# Shaping a minibinder against a Paraperlucidibaca START domain protein

The starting design is a 64-residue helical minibinder that lies across two loops and a helix of its target, a START domain-containing protein from Paraperlucidibaca.

Target sequence: MASLRTLNKSMCSRLMVMAAALLLAFGAQADGWALKKTDKERDIRVYQRAHSGSQFDDIYAVTVLEGGPARIEAILTDASAMPEWLARVTQAKVISRKKDAAIIYLRYVLPYPFRPRDAVLLSRRTKTSEGIVIEAEAVAEKYPLQKDVVRMLGAKSRWKVTTVDAHRVKVELWGSGEPGGLIPAMLYNYNVADDAVQTLKQLRRMALREKYVKAESKVEQSN

Starting binder: MTDEELRRIHDEYRDRPADEAYAGVPEETLDRFRDRFARRVIERGINFFDMTREQYEEVMREIL

Computed backbone of the complex, before any changes:
């Protein structure tokens, strides 16, 4: 869990007040998460912050919905369904699979004149007492380069799924990506929160599908 | 590199992906250009990830 930095360091002079105002005038990013988008009807919130060493921001998105961790896990581990709910994803496939890990290929569409991007991700699942954590990171060398597609060298995600109560589950997403050279970072950062809202909106829709409800029931019966 | 040189590259390579078209453009020129492009896209209310080719071409005509 990322925490916000405080501005209350040794900066209490009159000069520091002017410096703070100048930082605001330049649109300086706070060290913490800033709320960027909400969907109040669906209890979705999306925050953004600068990523040290990159022009592309991180996102943090959260929703609470009806269901339990097993249902969400079934969705998050169903690679073939990912294009139906992950924003901009047009192709997803499993390259290799082990018990608690998989290498996944994802392809993302971008607007003309930018080439599509793809990512090869090592995804790891960790069970916790309250639910599950799924973390992924780019392992670009683990799948051949694709023609006319830009391979992303940097990408990370973390899904944390925790039980709220007998009927509700909290889903949290942290994400960062390096879409590559010519993509205007200002535009990426201006619109990326909308994609996160859409992704969580579609995740909530996926959670209603019988396939995943049944997957949850099986796990509950075997406990 | 000048704005006129960028316009010539855009005109010559408009059917090519951006990564190919602008491969030889210096980074400081690309930074300035990306900033102008980004600001104009935002001013027009275009969501970048949903931008159509027509919208892209209109923005390019306005900034080049």
């Amino acid at each position: 869990m990322a925490s916000l930095r405080t501005l209350n360091k040794s900066m209490c002079s009159r000069l520091m007040v002017m410096a703070a105002a100048l930082l605001l005038a330049f649109g300086a990013q706070a060290d913490g998460w800033a709320l960027k988008k909400t969907d109040k009807e669906r209890d979705i919130r999306v925050y953004q912050r600068a990523h040290s060493g990159s022009q592309f921001d991180d996102i943090y998105a959260v929703t609470v919905l009806e269901g339990g961790p097993a249902r969400i896990e079934a969705i998050l581990t169903d690679a073939s369904a990912m294009p139906e709910w992950l924003a901009r994803v047009t192709q997803a496939k499993v390259i290799s699979r082990k018990k608690d890990a998989a290498i996944i290929y994802l392809r993302y569409v971008l607007p003309y004149p930018f080439r599509p991007r793809d990512a090869v991700l090592l995804s790891r699942r960790t069970k916790t007492s309250e639910g599950i954590v799924i973390e992924a990171e780019a392992v670009a060398e683990k799948y051949p380069l694709q023609k006319d597609v830009v391979r992303m060298l940097g990408a990370k995600s973390r899904w944390k799924v925790t039980t709220v109560d007998a009927h509700r589950v909290k889903v949290e997403l942290w994400g960062s990506g390096e879409p590559g050279g010519l993509i205007p970072a200002m535009l990426y950062n201006y619109n990326v929160a909308d994609d996160a809202v859409q992704t969580l909106k579609q995740l909530r829709r996926m959670a209603l599908r019988e396939k995943y409800v049944k997957a949850e029931s099986k796990v509950e019966q075997s406990n | 590199m000048t704005d006129e040189e960028l316009r010539r590259i855009h005109d010559e390579y408009r059917d090519r992906p951006a990564d190919e078209a602008y491969a030889g453009v210096p980074e400081e020129t690309l930074d300035r250009f990306r900033d102008r492009f980004a600001r104009r896209v935002i001013e027009r209310g275009i969501n970048f990830f949903d931008m159509t080719r027509e919208q892209y071409e209109e923005v390019m005509r306005e900034i080049l």

Below, residues numbered up to 64 are the binder's, and higher numbers are the target's. The binder's third helix lays F37, A38, V41 and I42 over the target's hydrophobic P184–L187 stretch. In the following loop, F48 and F49 settle among nonpolar and aromatic side chains, while D50 pairs with target R88. The binder's R14–E20 segment and fourth helix flank the target's P111–R115 loop.

Every structure here, and every gain, loss or tie, is a computational estimate rather than a measurement. Each candidate makes one replacement in the incumbent, the best design so far.

## R53M

What happens when methionine replaces R53 in the fourth helix? The candidate ranks worse than the starting design. Both side chains rest against target Y112, so the contacts leave this unexplained, though arginine's flat, charged tip may suit an aromatic neighbour better.

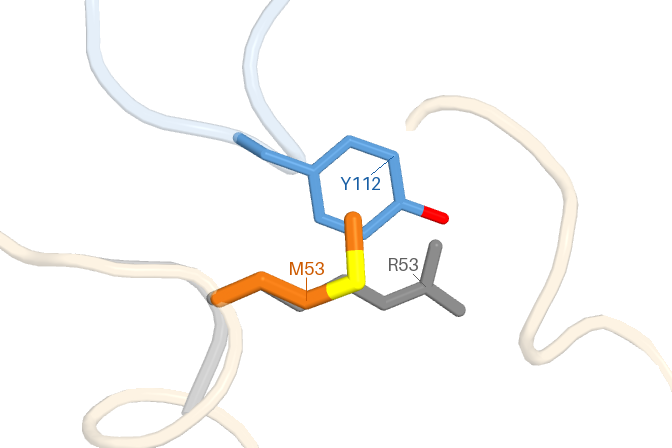
R53M beside target Y112, with the old side chain gray, the new one orange and target residues blue. Each close-up shows one of several predicted models, with close polar atoms joined by dashes; the description keeps to bonds found in a majority of the models.

## R53L

How does leucine fare there? Computed binding goes down. L53 still touches Y112, and the backbones of D15 and R16 gain hydrogen bonds to it, while F37 reaches F114. However, N47 loses its hydrogen bond to D194, F48 leaves P184, and Y56 leaves Y112. Those losses may outweigh the gains.

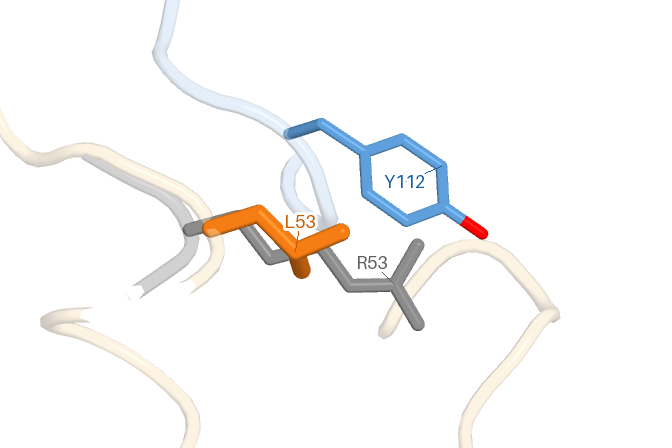
R53L beside target Y112.

## D19E

What does lengthening D19 in the second helix do? D19E comes out ahead in the prediction and becomes the incumbent. Aspartate only grazes the target. Glutamate forms a salt bridge with R117, hydrogen-bonds to the R115 backbone and lies against R115, V150 and L182. Elsewhere, R53 gains a hydrogen bond to Y112. The extra methylene probably brings the negative charge within reach of this arginine-bearing patch.

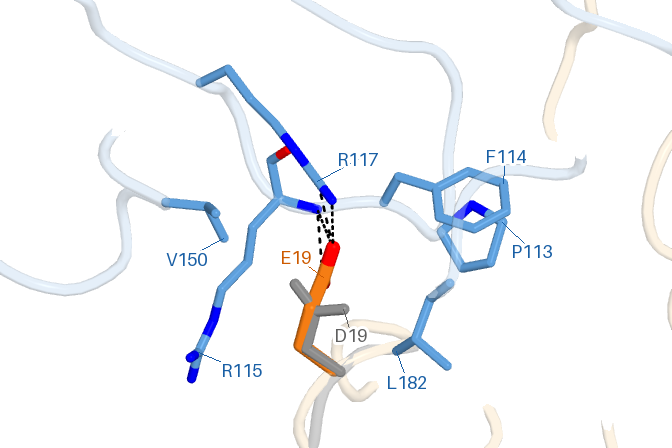
D19E with target P113, F114, R115, R117, V150 and L182, the old binder overlaid on the new pose.

## R34Y

And tyrosine for R34 in the third helix? Computed binding is essentially unchanged, so the incumbent stays. In the incumbent, R34 touches P184 and hydrogen-bonds to the G181 backbone. Tyrosine keeps P184, bonds to the L182 backbone instead and leans on that leucine. Meanwhile L30 loses L182 and I42 loses M186, perhaps cancelling any benefit.

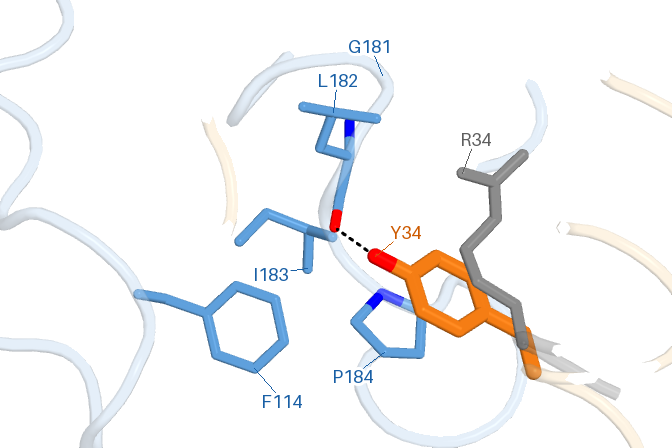
R34Y with target F114 and G181–P184.

## M51Y

What follows when the loop residue M51 becomes tyrosine? The candidate ranks worse. Y51 retains methionine's contact with P111, adds Y112 and hydrogen-bonds to its backbone, but F48 loses touch with P111. The bulky ring may gain its contacts at that neighbour's expense.

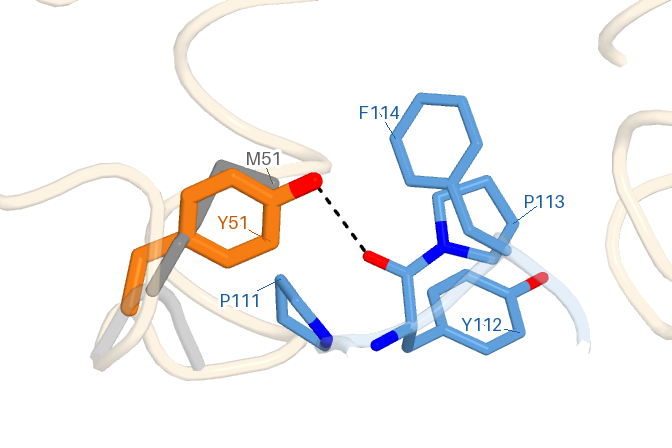
M51Y with target P111–F114.

## R34K

How does lysine compare with arginine at 34? Computed binding goes up, and the new incumbent carries D19E+R34K. Lysine preserves the G181 backbone hydrogen bond and the P184 contact while adding L182. Its slender chain plausibly fits along these nonpolar residues while its amine reaches the backbone.

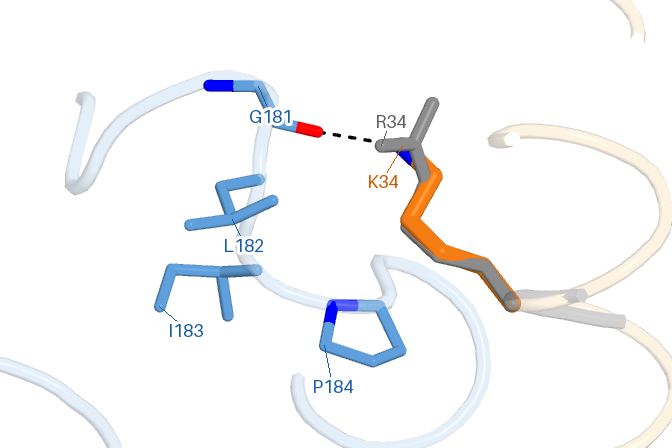
R34K with target G181–P184.

## A18E

What does glutamate do in place of A18 in the second helix? A18E comes out far behind in the prediction. Alanine nestles against P113 and F114, its backbone hydrogen-bonded to that of P113. Glutamate gives up P113, instead pairing with R117 and bonding to the L182 backbone, and Y22 also meets L182. E19 gains a salt bridge to R115 but loses its snug fit against F114 and R115 and its bond to the R115 backbone. The larger side chain seems to push this segment out of place.

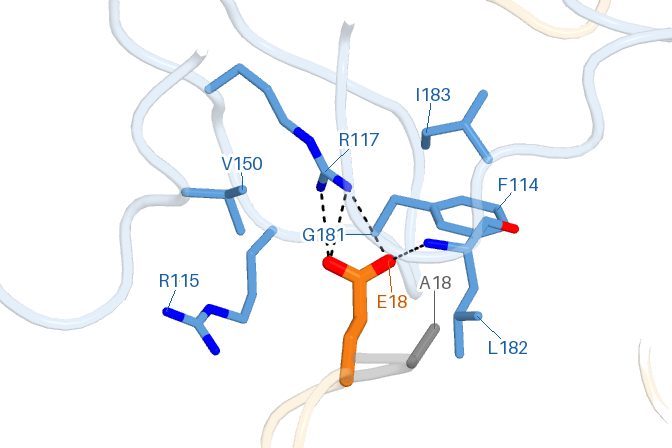
A18E with target F114, R115, R117, V150 and G181–I183, the old binder overlaid on the new pose.

## M51Q

Does glutamine at 51 change anything? The candidate ranks about level with the incumbent, which keeps M51. Glutamine holds P111 and, like tyrosine, bonds to the Y112 backbone, this time without disturbing F48. That hydrogen bond appears to add little, perhaps because it only replaces one to water.

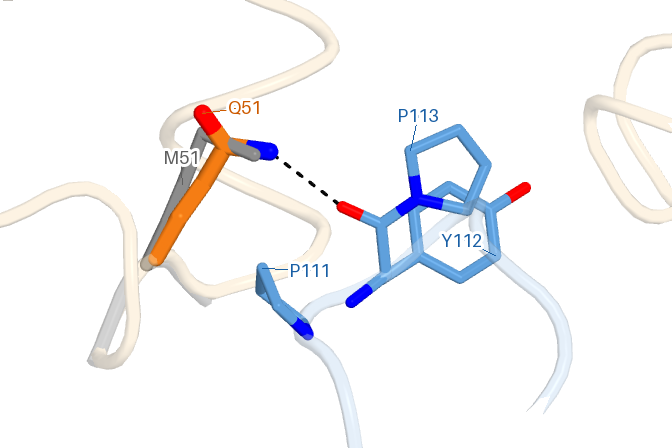
M51Q with target P111–P113.

## P17D

What if P17, just before the second helix, becomes aspartate? Computed binding drops sharply. Proline's close contact with R115 turns into a salt bridge, and Y22 reaches L182. But the backbone hydrogen bonds from R14 to Y112 and from A18 to P113 disappear, as does A18's contact with F114. Proline's rigidity probably holds this stretch in shape.

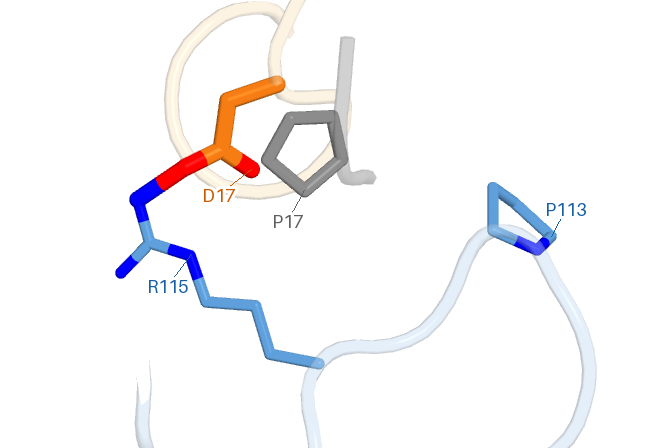
P17D with target P113 and R115.

## A18L

How does leucine do at 18? It ranks worse than alanine. L18 still touches P113 and F114, but the backbone bond to P113 is gone. E19 again loses its close contacts with F114 and R115, including the hydrogen bond. Even an uncharged side chain seems to crowd this spot.

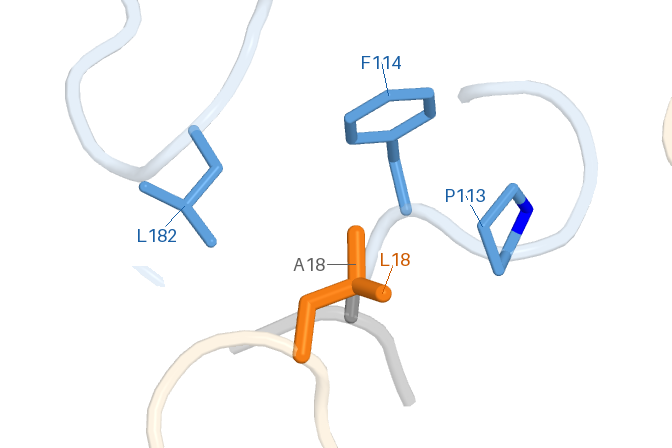
A18L with target P113, F114 and L182.

## R14Y

What comes of tyrosine at the loop position R14? The candidate falls behind in the prediction. R14 hydrogen-bonds to Y112 through its backbone, whereas Y14 has no lasting target contact. The side chain may matter indirectly, by setting the loop's shape.

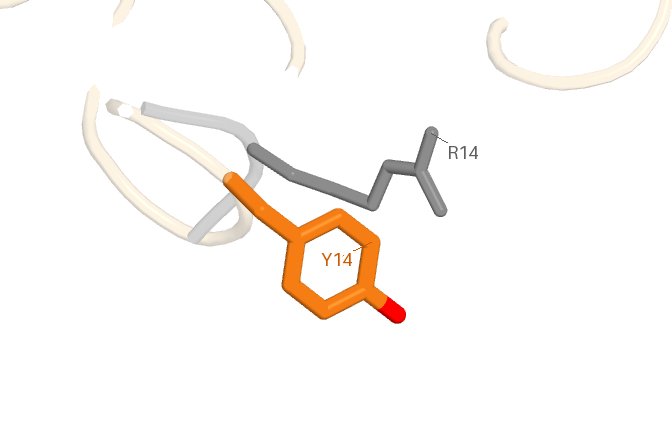
R14Y, with no target residue near enough to draw.

## E57S

And serine for E57 in the fourth helix? Computed binding holds about steady, and the incumbent stands. Glutamate only brushes Y112 and serine makes no stable contact, so there is apparently little to lose here.

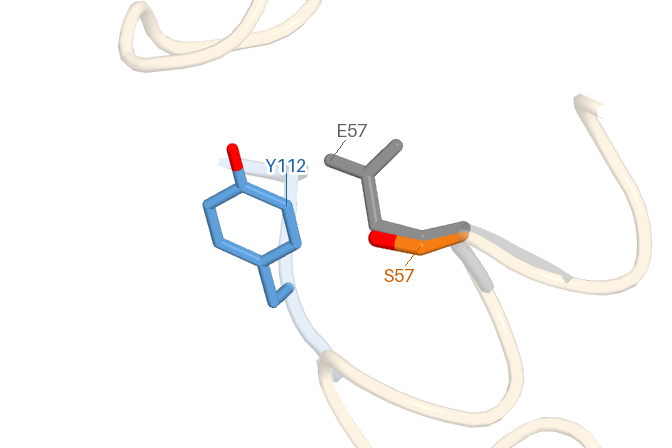
E57S near target Y112.

## D15I

What is the effect of isoleucine at the loop position D15? It ranks far worse. Aspartate's contact with Y112 is marginal and isoleucine has no steady contact, which hardly explains the drop. Elsewhere, E19 loses F114 and R53 loses its hydrogen bond to Y112. A branched, nonpolar residue may distort a turn that aspartate suits.

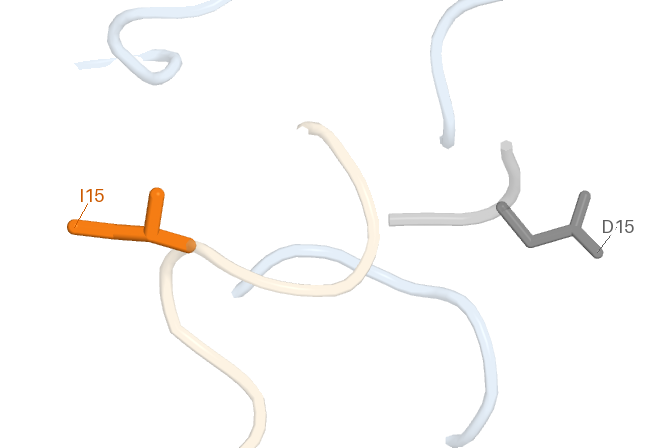
D15I, with the old binder overlaid on the new pose and no target residue near enough to draw.

## R14E

What does reversing the charge at 14 do? Computed binding goes down. As with tyrosine, the backbone bond to Y112 vanishes and nothing replaces it. Since a neutral and an acidic residue share this loss, loop geometry is a likelier cause than charge repulsion alone.

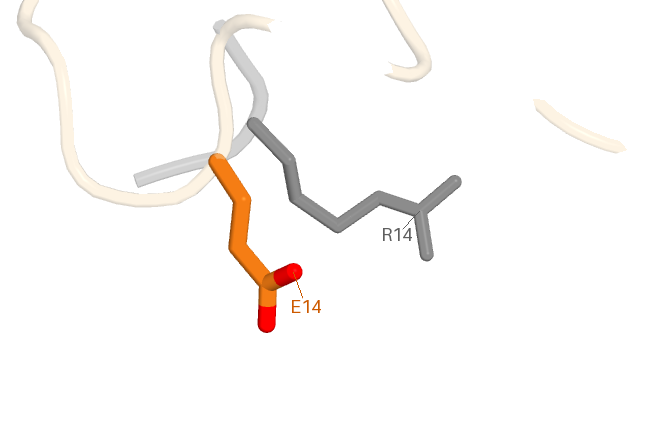
R14E, with no target residue near enough to draw.

## K34L

How does leucine compare with lysine at 34? K34L comes out behind in the prediction. Leucine cannot make the side-chain hydrogen bond to G181 and only skims L182 and P184. Arginine, tyrosine and lysine all reach the target backbone, suggesting that length and a polar tip both matter.

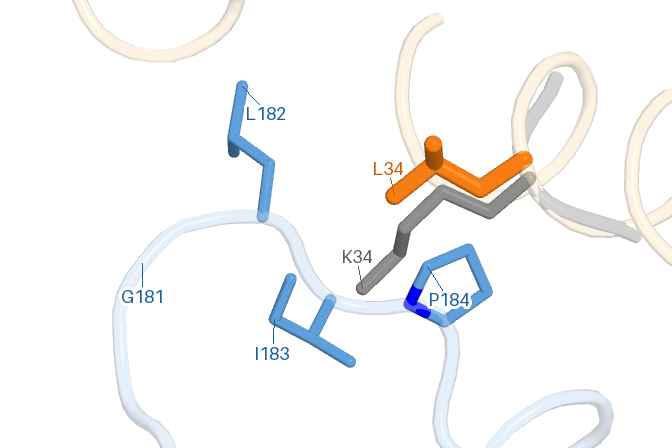
K34L with target G181–P184.

## A18F

What about an aromatic ring at 18? The candidate ranks far worse. F18 keeps alanine's contacts, including the backbone bond, and adds L182, while F48 loses P184. These changes explain little of so large a drop, but crowding would fit all three larger residues tried here.

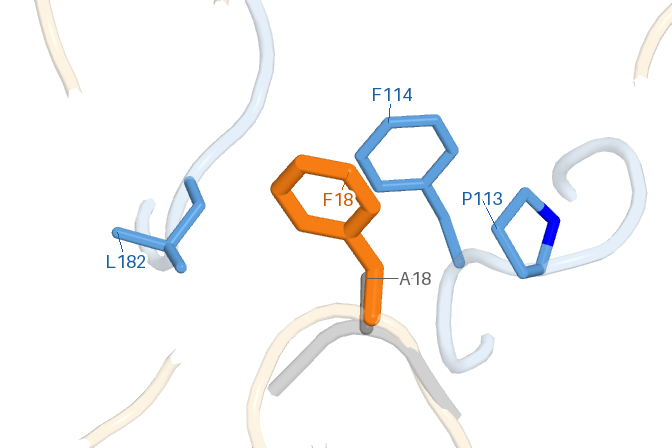
A18F with target P113, F114 and L182.

## Y56L

What happens when Y56 in the fourth helix becomes leucine? Computed binding falls. Leucine still touches Y112 and P113, but R53 loses its hydrogen bond to Y112. The broader aromatic ring may help hold that target tyrosine in position.

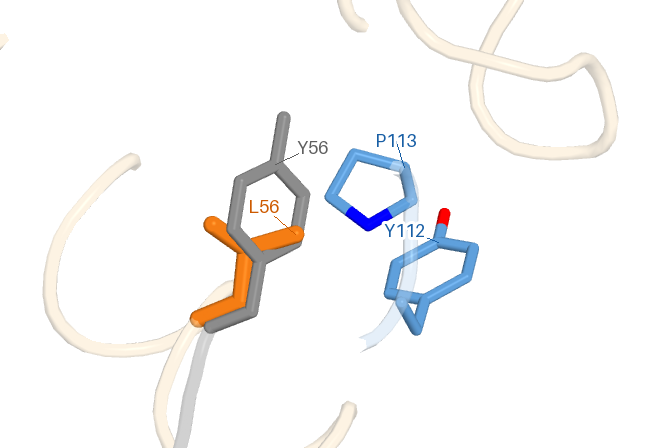
Y56L with target Y112 and P113.

## The resulting design

The best design overall is D19E+R34K. It ranks far better than the start, and its interface is predicted with confidence.

Final binder: MTDEELRRIHDEYRDRPAEEAYAGVPEETLDRFKDRFARRVIERGINFFDMTREQYEEVMREIL

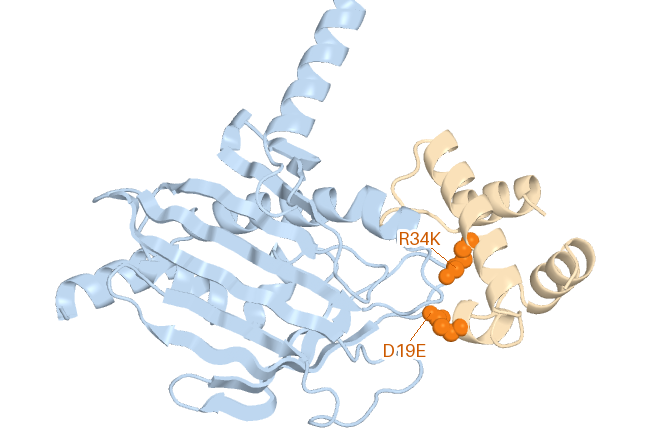
The final complex, with the target pale blue, the binder pale orange and the changed side chains as orange spheres.

## What this target wants from a binder

The modelled interface centres on the binder's hydrophobic F37, A38, V41 and I42 over target P184–Y190, and on F48 and F49 between the P111 loop and the target helix. N47 and D50 add polar links to D194 and R88. None of these positions is varied, so their importance is inferred from contacts alone.

Along the target's Y112–R117 stretch, the predictions favor rigid proline at binder position 17, small alanine at 18 and glutamate at 19, long enough to reach R117. They also favor keeping R14 and D15, probably for loop shape, and R53 and Y56 against Y112. At 34 they favor lysine, whose long chain and polar tip serve L182, P184 and the G181 backbone. Position 51 accepts methionine or glutamine, and 57 tolerates serine.

The predictions argue against bulk at 18 or 51, aliphatic replacements at 15, 34, 53 or 56, and new salt bridges that come at the cost of backbone hydrogen bonds to the target's Y112–R115 loop.